Target, a bacterial single-stranded DNA-binding protein: MIDVNKLLEEAIRETENLKEGEVFLVRDLFKGYMWNRIAVNERLLLGILFLNYVHTNKGCLQAIEKTSSHQQKYKKTQRY

Starting nanobody (VHH): EVQLVESGGGLVQAGGSLRLSCVASGISISNAVLAWYRQPPGNERDWVATIYQDGTAYADSVKGRFTVSRDNAKNTLYLQMNSLEPEDTATYYCWDYNTKIWGQGTLVTVSS

Backbone model:
Amino acid sequence: MIDVNKLLEEAIRETENLKEGEVFLVRDLFKGYMWNRIAVNERLLLGILFLNYVHTNKGCLQAIEKTSSHQQKYKKTQRY
Amino acid sequence: EVQLVESGGGLVQAGGSLRLSCVASGISISNAVLAWYRQPPGNERDWVATIYQDGTAYADSVKGRFTVSRDNAKNTLYLQMNSLEPEDTATYYCWDYNTKIWGQGTLVTVSS
């Protein structure tokens, strides 16, 4: 079983490569084949944890409106 | 300092039920994102269930049998385990995603 905590750390690290103003989904932080290896219930948990990270850590990420298919979008912000 | 202390483990027959407790100190669980994990003998820790502000999530292997809940007044996380199977035998840990603190664990043994 994949350790979702390690996946969260990897996702957070990848956000450092984003430029200001870029909009993304959690899946965009992983290579497609790596994302496909994650079980559906683990993807859901990862999404919950990433949203929690964004809300509890005052950083350069902002949760914004969801896609039409109800996936949580995020935006890389400048210092806020 | 943050501490998580699990209790309520023991020996139970297959088909039985057990309720685990995780008492927190140093944090308030009302807004925390907390989880139960379990470590079967000789294996790595596996995710069991998570509770967050807006709901709960469960591993497929326990869905419908296990229920995670909390009592904010007692600052305690619970895991109600029903219809227990021998494969549920493990040391059960609680985990706080924000402080990254594990409890020391409580052993559950399910006999056939």

The site was mostly helical, centred on target L45, I48, L49 and N52, with N5 nearby. In the starting binder, framework W47 and CDR2 T50 lay against target L45, Y52 against I48, and CDR1 V33 against N52. In CDR3, W95 and Y97 met target N5, and Y97 also reached L49. Binder Y37 and N98 hydrogen-bonded to target N5 and N52, respectively.

Numbering is sequential along each chain and follows no antibody scheme. Every structure and outcome here was a computed prediction, not a laboratory measurement.

Step 1. Y97R was predicted to weaken binding. The CDR3 tyrosine had rested on target N5 and L49, and with arginine the binder had no reliable placement. The starting interface may have depended on that ring for support.

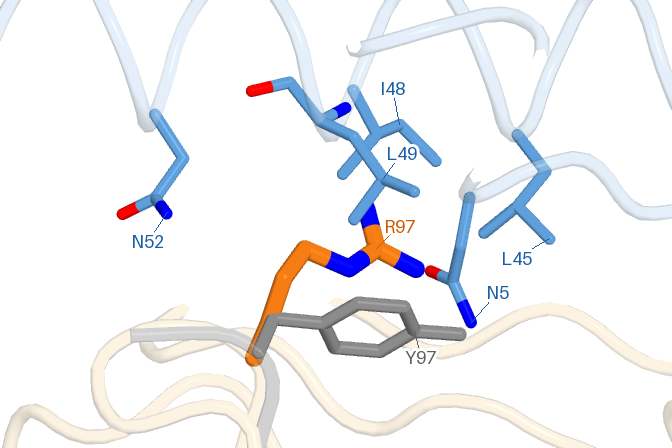
Y97R laid onto the earlier pose near target N5 and L49, with the old side chain gray, the new one orange and target residues blue. Only one of the repeated predictions is pictured each time, with dashes for its possible hydrogen bonds; a bond that most other predictions lack is treated as absent in the text.

Step 2. With Y52M/A57F/Y97W/N98Y, the design ranked below the baseline in predicted binding. These changes replaced the tyrosines on target I48, N5 and L49 and the asparagine bonded to target N52. No dependable pose emerged, so the loss could not be traced to one contact.

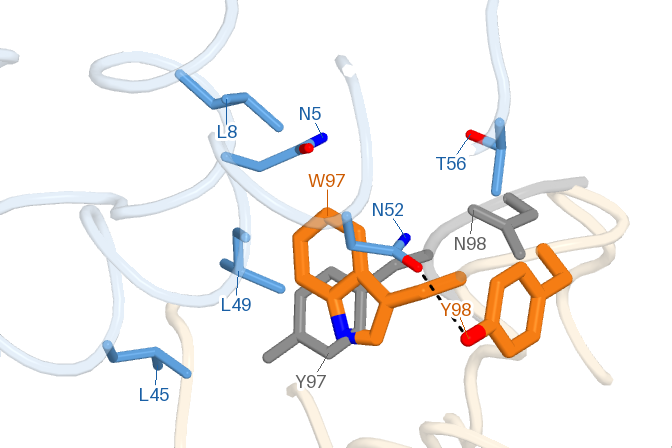
Y97W and N98Y near target N5, L49 and N52.

Step 3. The model estimated that T50N/Y52H/A59S/Y97F diminished binding. Binder T50 and Y52 had covered target L45 and I48, and more polar replacements plausibly suited those hydrophobic side chains poorly. The new pose was too uncertain to check this.

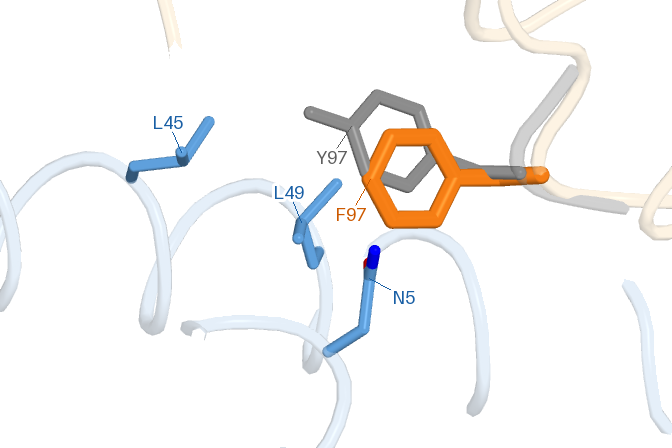
Y97F laid onto the earlier pose beside target N5, L45 and L49.

Step 4. Relative to the baseline, V33G/T50A/A57I/N98R reduced predicted binding. Both binder partners of target N52, V33 and N98, changed at once, and the side chain on target L45 shrank. The variant found no clear pose, and the starting design remained the baseline.

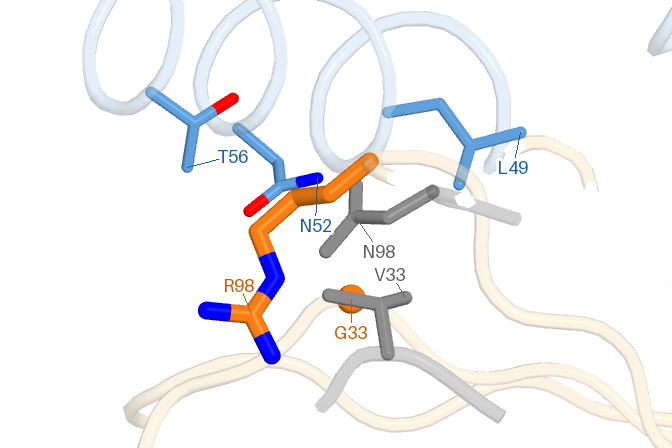
N98R and V33G near target L49, N52 and T56.

Step 5. G55Q was predicted to strengthen binding greatly and became the baseline. The CDR2 glycine had made no steady contact, whereas glutamine lay against target I48. The pose shifted, and binder Y52 gained packing on target L51 and N52 plus a hydrogen bond to H55. Part of the benefit probably came from this reseating of the tyrosine.

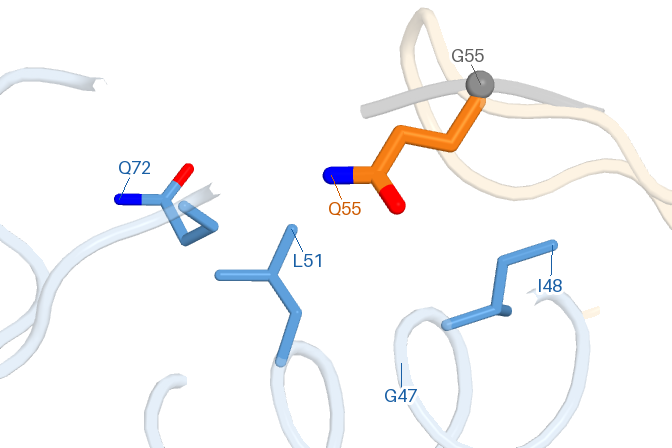
G55Q, with the old binder laid onto the new pose, near target I48 and L51.

Step 6. With N31H/V33Y/T50L/N98Q, expected binding fell far below the baseline. Binder V33 had sat on target N52, and T50 on L45 and I48, while N31 and N98 only grazed N52. Larger side chains may have crowded the interface, but no trustworthy pose was available to show it.

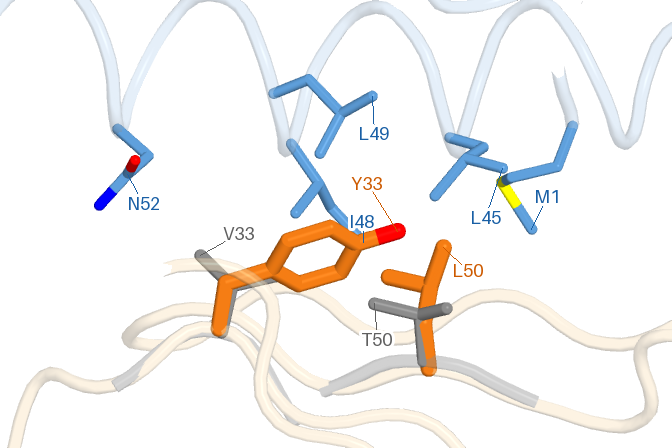
V33Y and T50L laid onto the earlier pose near target L45, I48 and N52.

Step 7. By the model's estimate, N98D diminished binding. Both asparagine and aspartate only brushed target N52, so the contacts did not explain the loss. The cost of partly shielding a new charge from water was one possibility.

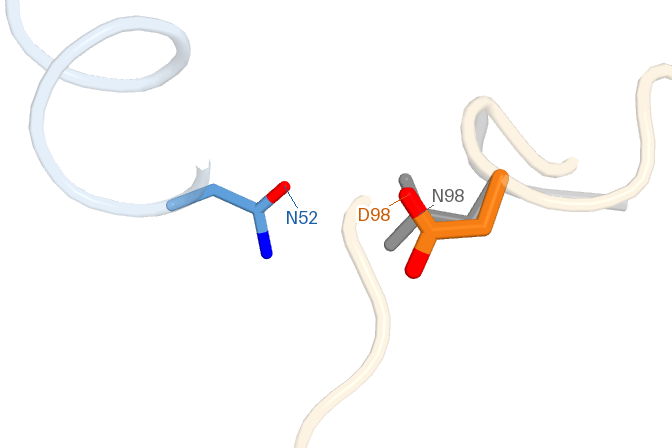
N98D beside target N52.

Step 8. The Y52V variant sharply reduced predicted binding against the baseline. Tyrosine had spanned target I48, L51 and N52 and hydrogen-bonded to N52 and H55. With valine, the binder could not be placed reliably, presumably because it lacked both the ring's reach and its hydroxyl.

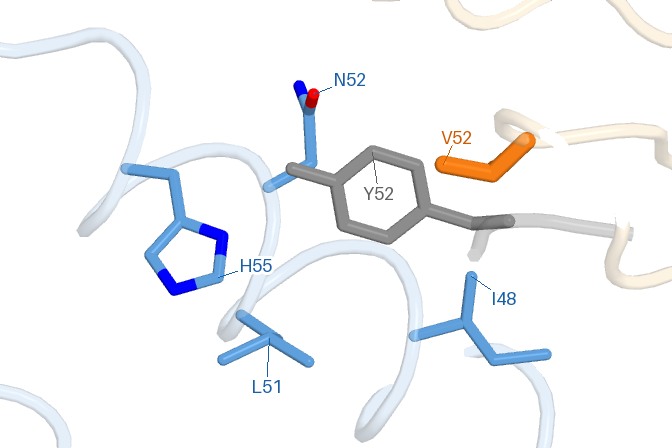
Y52V among target I48, L51, N52 and H55.

Step 9. The computed effect of N31S/Y52L/Q55K/N98Y was to weaken binding greatly. It removed the same tyrosine along with the glutamine on target I48, and left the pose unresolved. Leucine's inability to form side-chain hydrogen bonds fitted step 8, though the other changes may have contributed.

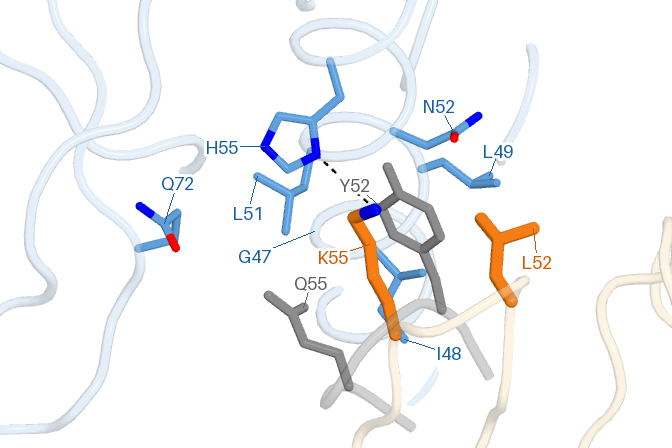
Y52L and Q55K near target I48, L51, N52 and H55.

Step 10. With Q53D, the design was expected to bind less well than the baseline. Glutamine had lightly touched target L51 and H55, and aspartate held no steady contact. A shorter, charged side chain seemed a poor match for this partly hydrophobic patch.

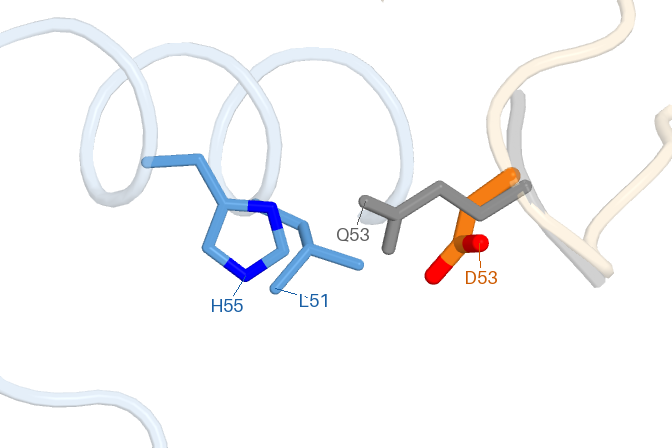
Q53D near target L51 and H55.

Step 11. The model estimated that Q53W/T56I/Y97R/T99N boosted binding, and all four changes entered the baseline. W53 rested against target H55, which glutamine had only skimmed. R97 kept the hydrogen bond to target N5 and the L49 packing that Y97 had by then. Binder position 56 still just grazed target I48, and 99 had no steady partner.

The broad tryptophan ring was a plausible source of the gain, but it was not tested alone. Y97R had been unfavorable in step 1, so its effect may have depended on the shifted pose or been offset by its companions.

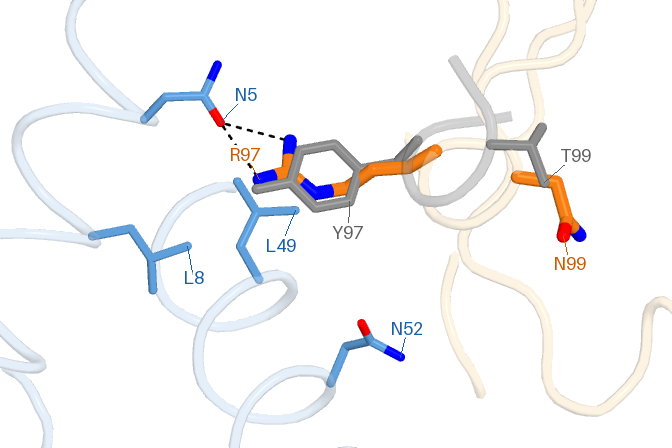
Y97R and T99N near target N5, L8, L49 and N52.

Step 12. Relative to the new baseline, Q55G greatly reduced modelled binding. The reversion removed the side chain on target I48, and the pose became uncertain. Together with step 5, this suggested that glutamine helped hold CDR2 in place.

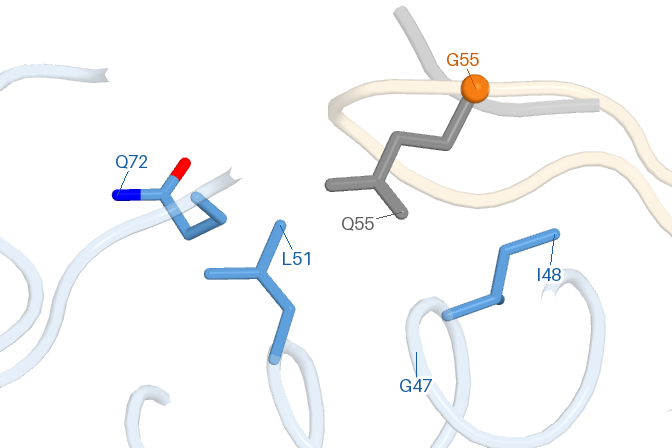
Q55G laid onto the earlier pose near target I48 and L51.

Step 13. D54E/A57S/Y58S/R97M was predicted to weaken binding greatly. E54 kept the salt bridge to target K66, S58 kept a backbone hydrogen bond to target N41, and S57 stayed on target L44 and L45 while adding a bond to the N41 backbone. M97 still met target L49 but lost the hydrogen bond to N5. That loss may have mattered, though the largely preserved contacts did not fully explain so large a drop.

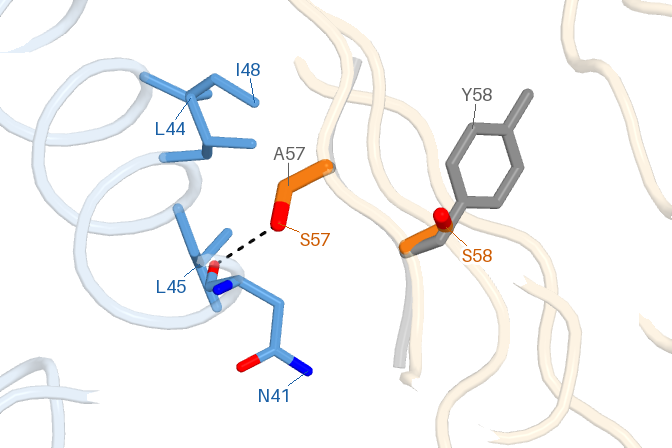
A57S and Y58S near target N41, L44 and L45.

Step 14. With V33I/W53G/Q55K/R97Y, predicted binding ranked below the baseline. I33 added packing on target I48 and L49, and K55 reached L51, but it also brought a positive charge near target K66. G53 gave up target H55, and the hydrogen bonds from binder positions 97 and 98 to target N5 and N52 disappeared. The extra hydrophobic contact apparently did not cover these costs.

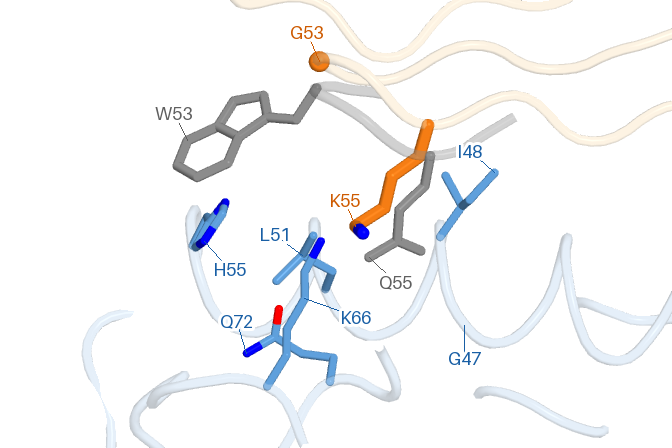
Q55K and W53G near target I48, L51, H55 and K66.

Step 15. The model estimated that D54F diminished binding. Aspartate had formed a salt bridge with target K66, whereas phenylalanine found no steady partner. The backbone hydrogen bond from binder Y58 to target N41 also went, suggesting that the charge pair steadied the neighbouring loop.

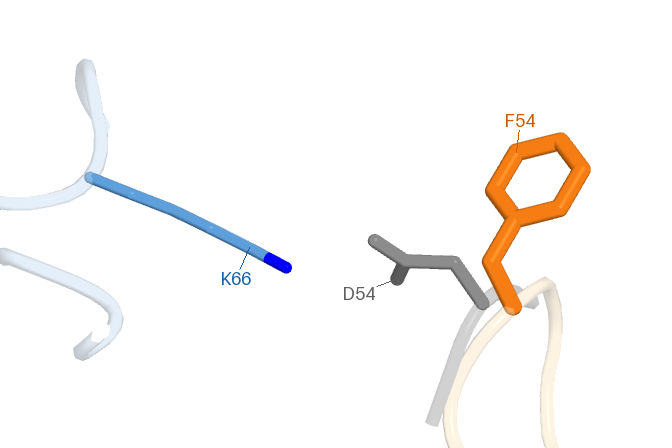
D54F beside target K66.

Step 16. Against the baseline, R97G reduced computed binding by a wide margin. Glycine lost both the hydrogen bond to target N5 and the packing on L49. Arginine probably suited this spot by combining a polar tip with a long aliphatic stem, and glycine may also have loosened CDR3.

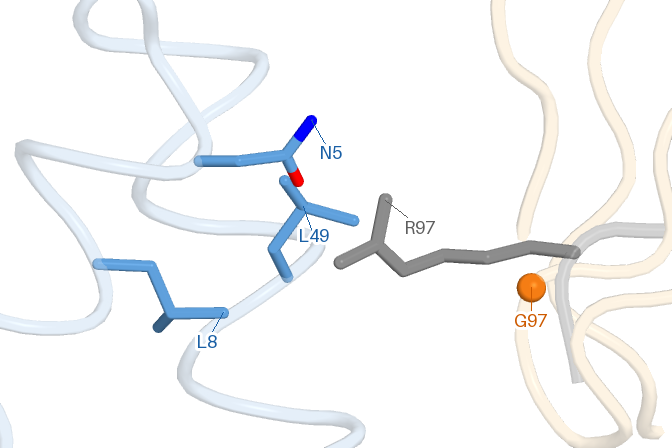
R97G near target N5, L8 and L49.

Step 17. The predicted effect of V33F/D54E/A59G/R97Q was much weaker binding. F33 spread onto target I48 and L49, E54 retained the K66 salt bridge, and binder D60 gained a hydrogen bond to target N41. However, Q97 made no steady contact, and binder W53 came off target H55. As in step 14, a larger residue at 33 accompanied losses elsewhere, and no single change could be blamed.

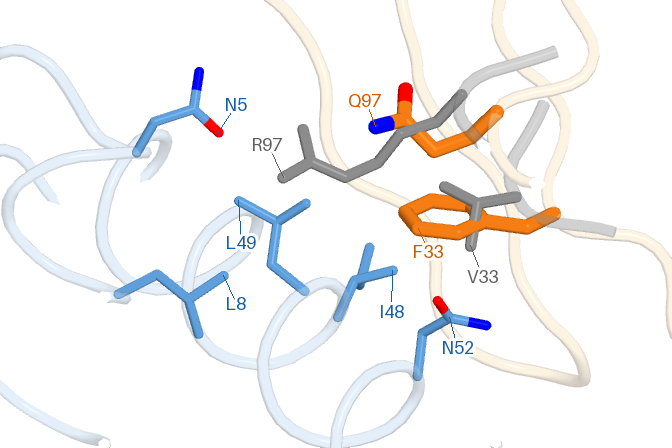
V33F and R97Q near target N5, I48, L49 and N52.

The best design carried Q53W/G55Q/T56I/Y97R/T99N, from steps 5 and 11. It had a confidently modelled interface and was predicted to bind far better than the start.

Final nanobody: EVQLVESGGGLVQAGGSLRLSCVASGISISNAVLAWYRQPPGNERDWVATIYWDQIAYADSVKGRFTVSRDNAKNTLYLQMNSLEPEDTATYYCWDRNNKIWGQGTLVTVSS

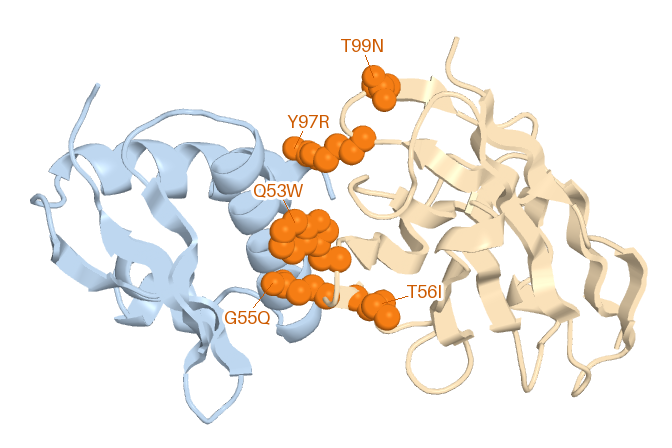
The final complex, with the target pale blue, the binder pale orange and side chains that differ from the start as orange spheres.

The predictions favored an interface carried mainly by CDR2: glutamine at 55 against target I48, tyrosine at 52 spanning target I48, L51 and N52 and bonding to H55, and aspartate at 54 opposite target K66. In that pose, they favored a residue at CDR3 position 97 that both covered target L49 and hydrogen-bonded to N5, as arginine did. Tryptophan at 53 on target H55 looked useful, though the evidence came from combined changes. Binder V33 and N98 supported the interface at target N52, as did W47, T50 and A57 around target L45.

The predictions disfavored glycine at binder 55 or 97, aliphatic replacements for Y52, aspartate at 53 or 98, and loss of the acid at 54. Less certainly, they argued against a positive charge near target K66 and against extra bulk at binder position 33.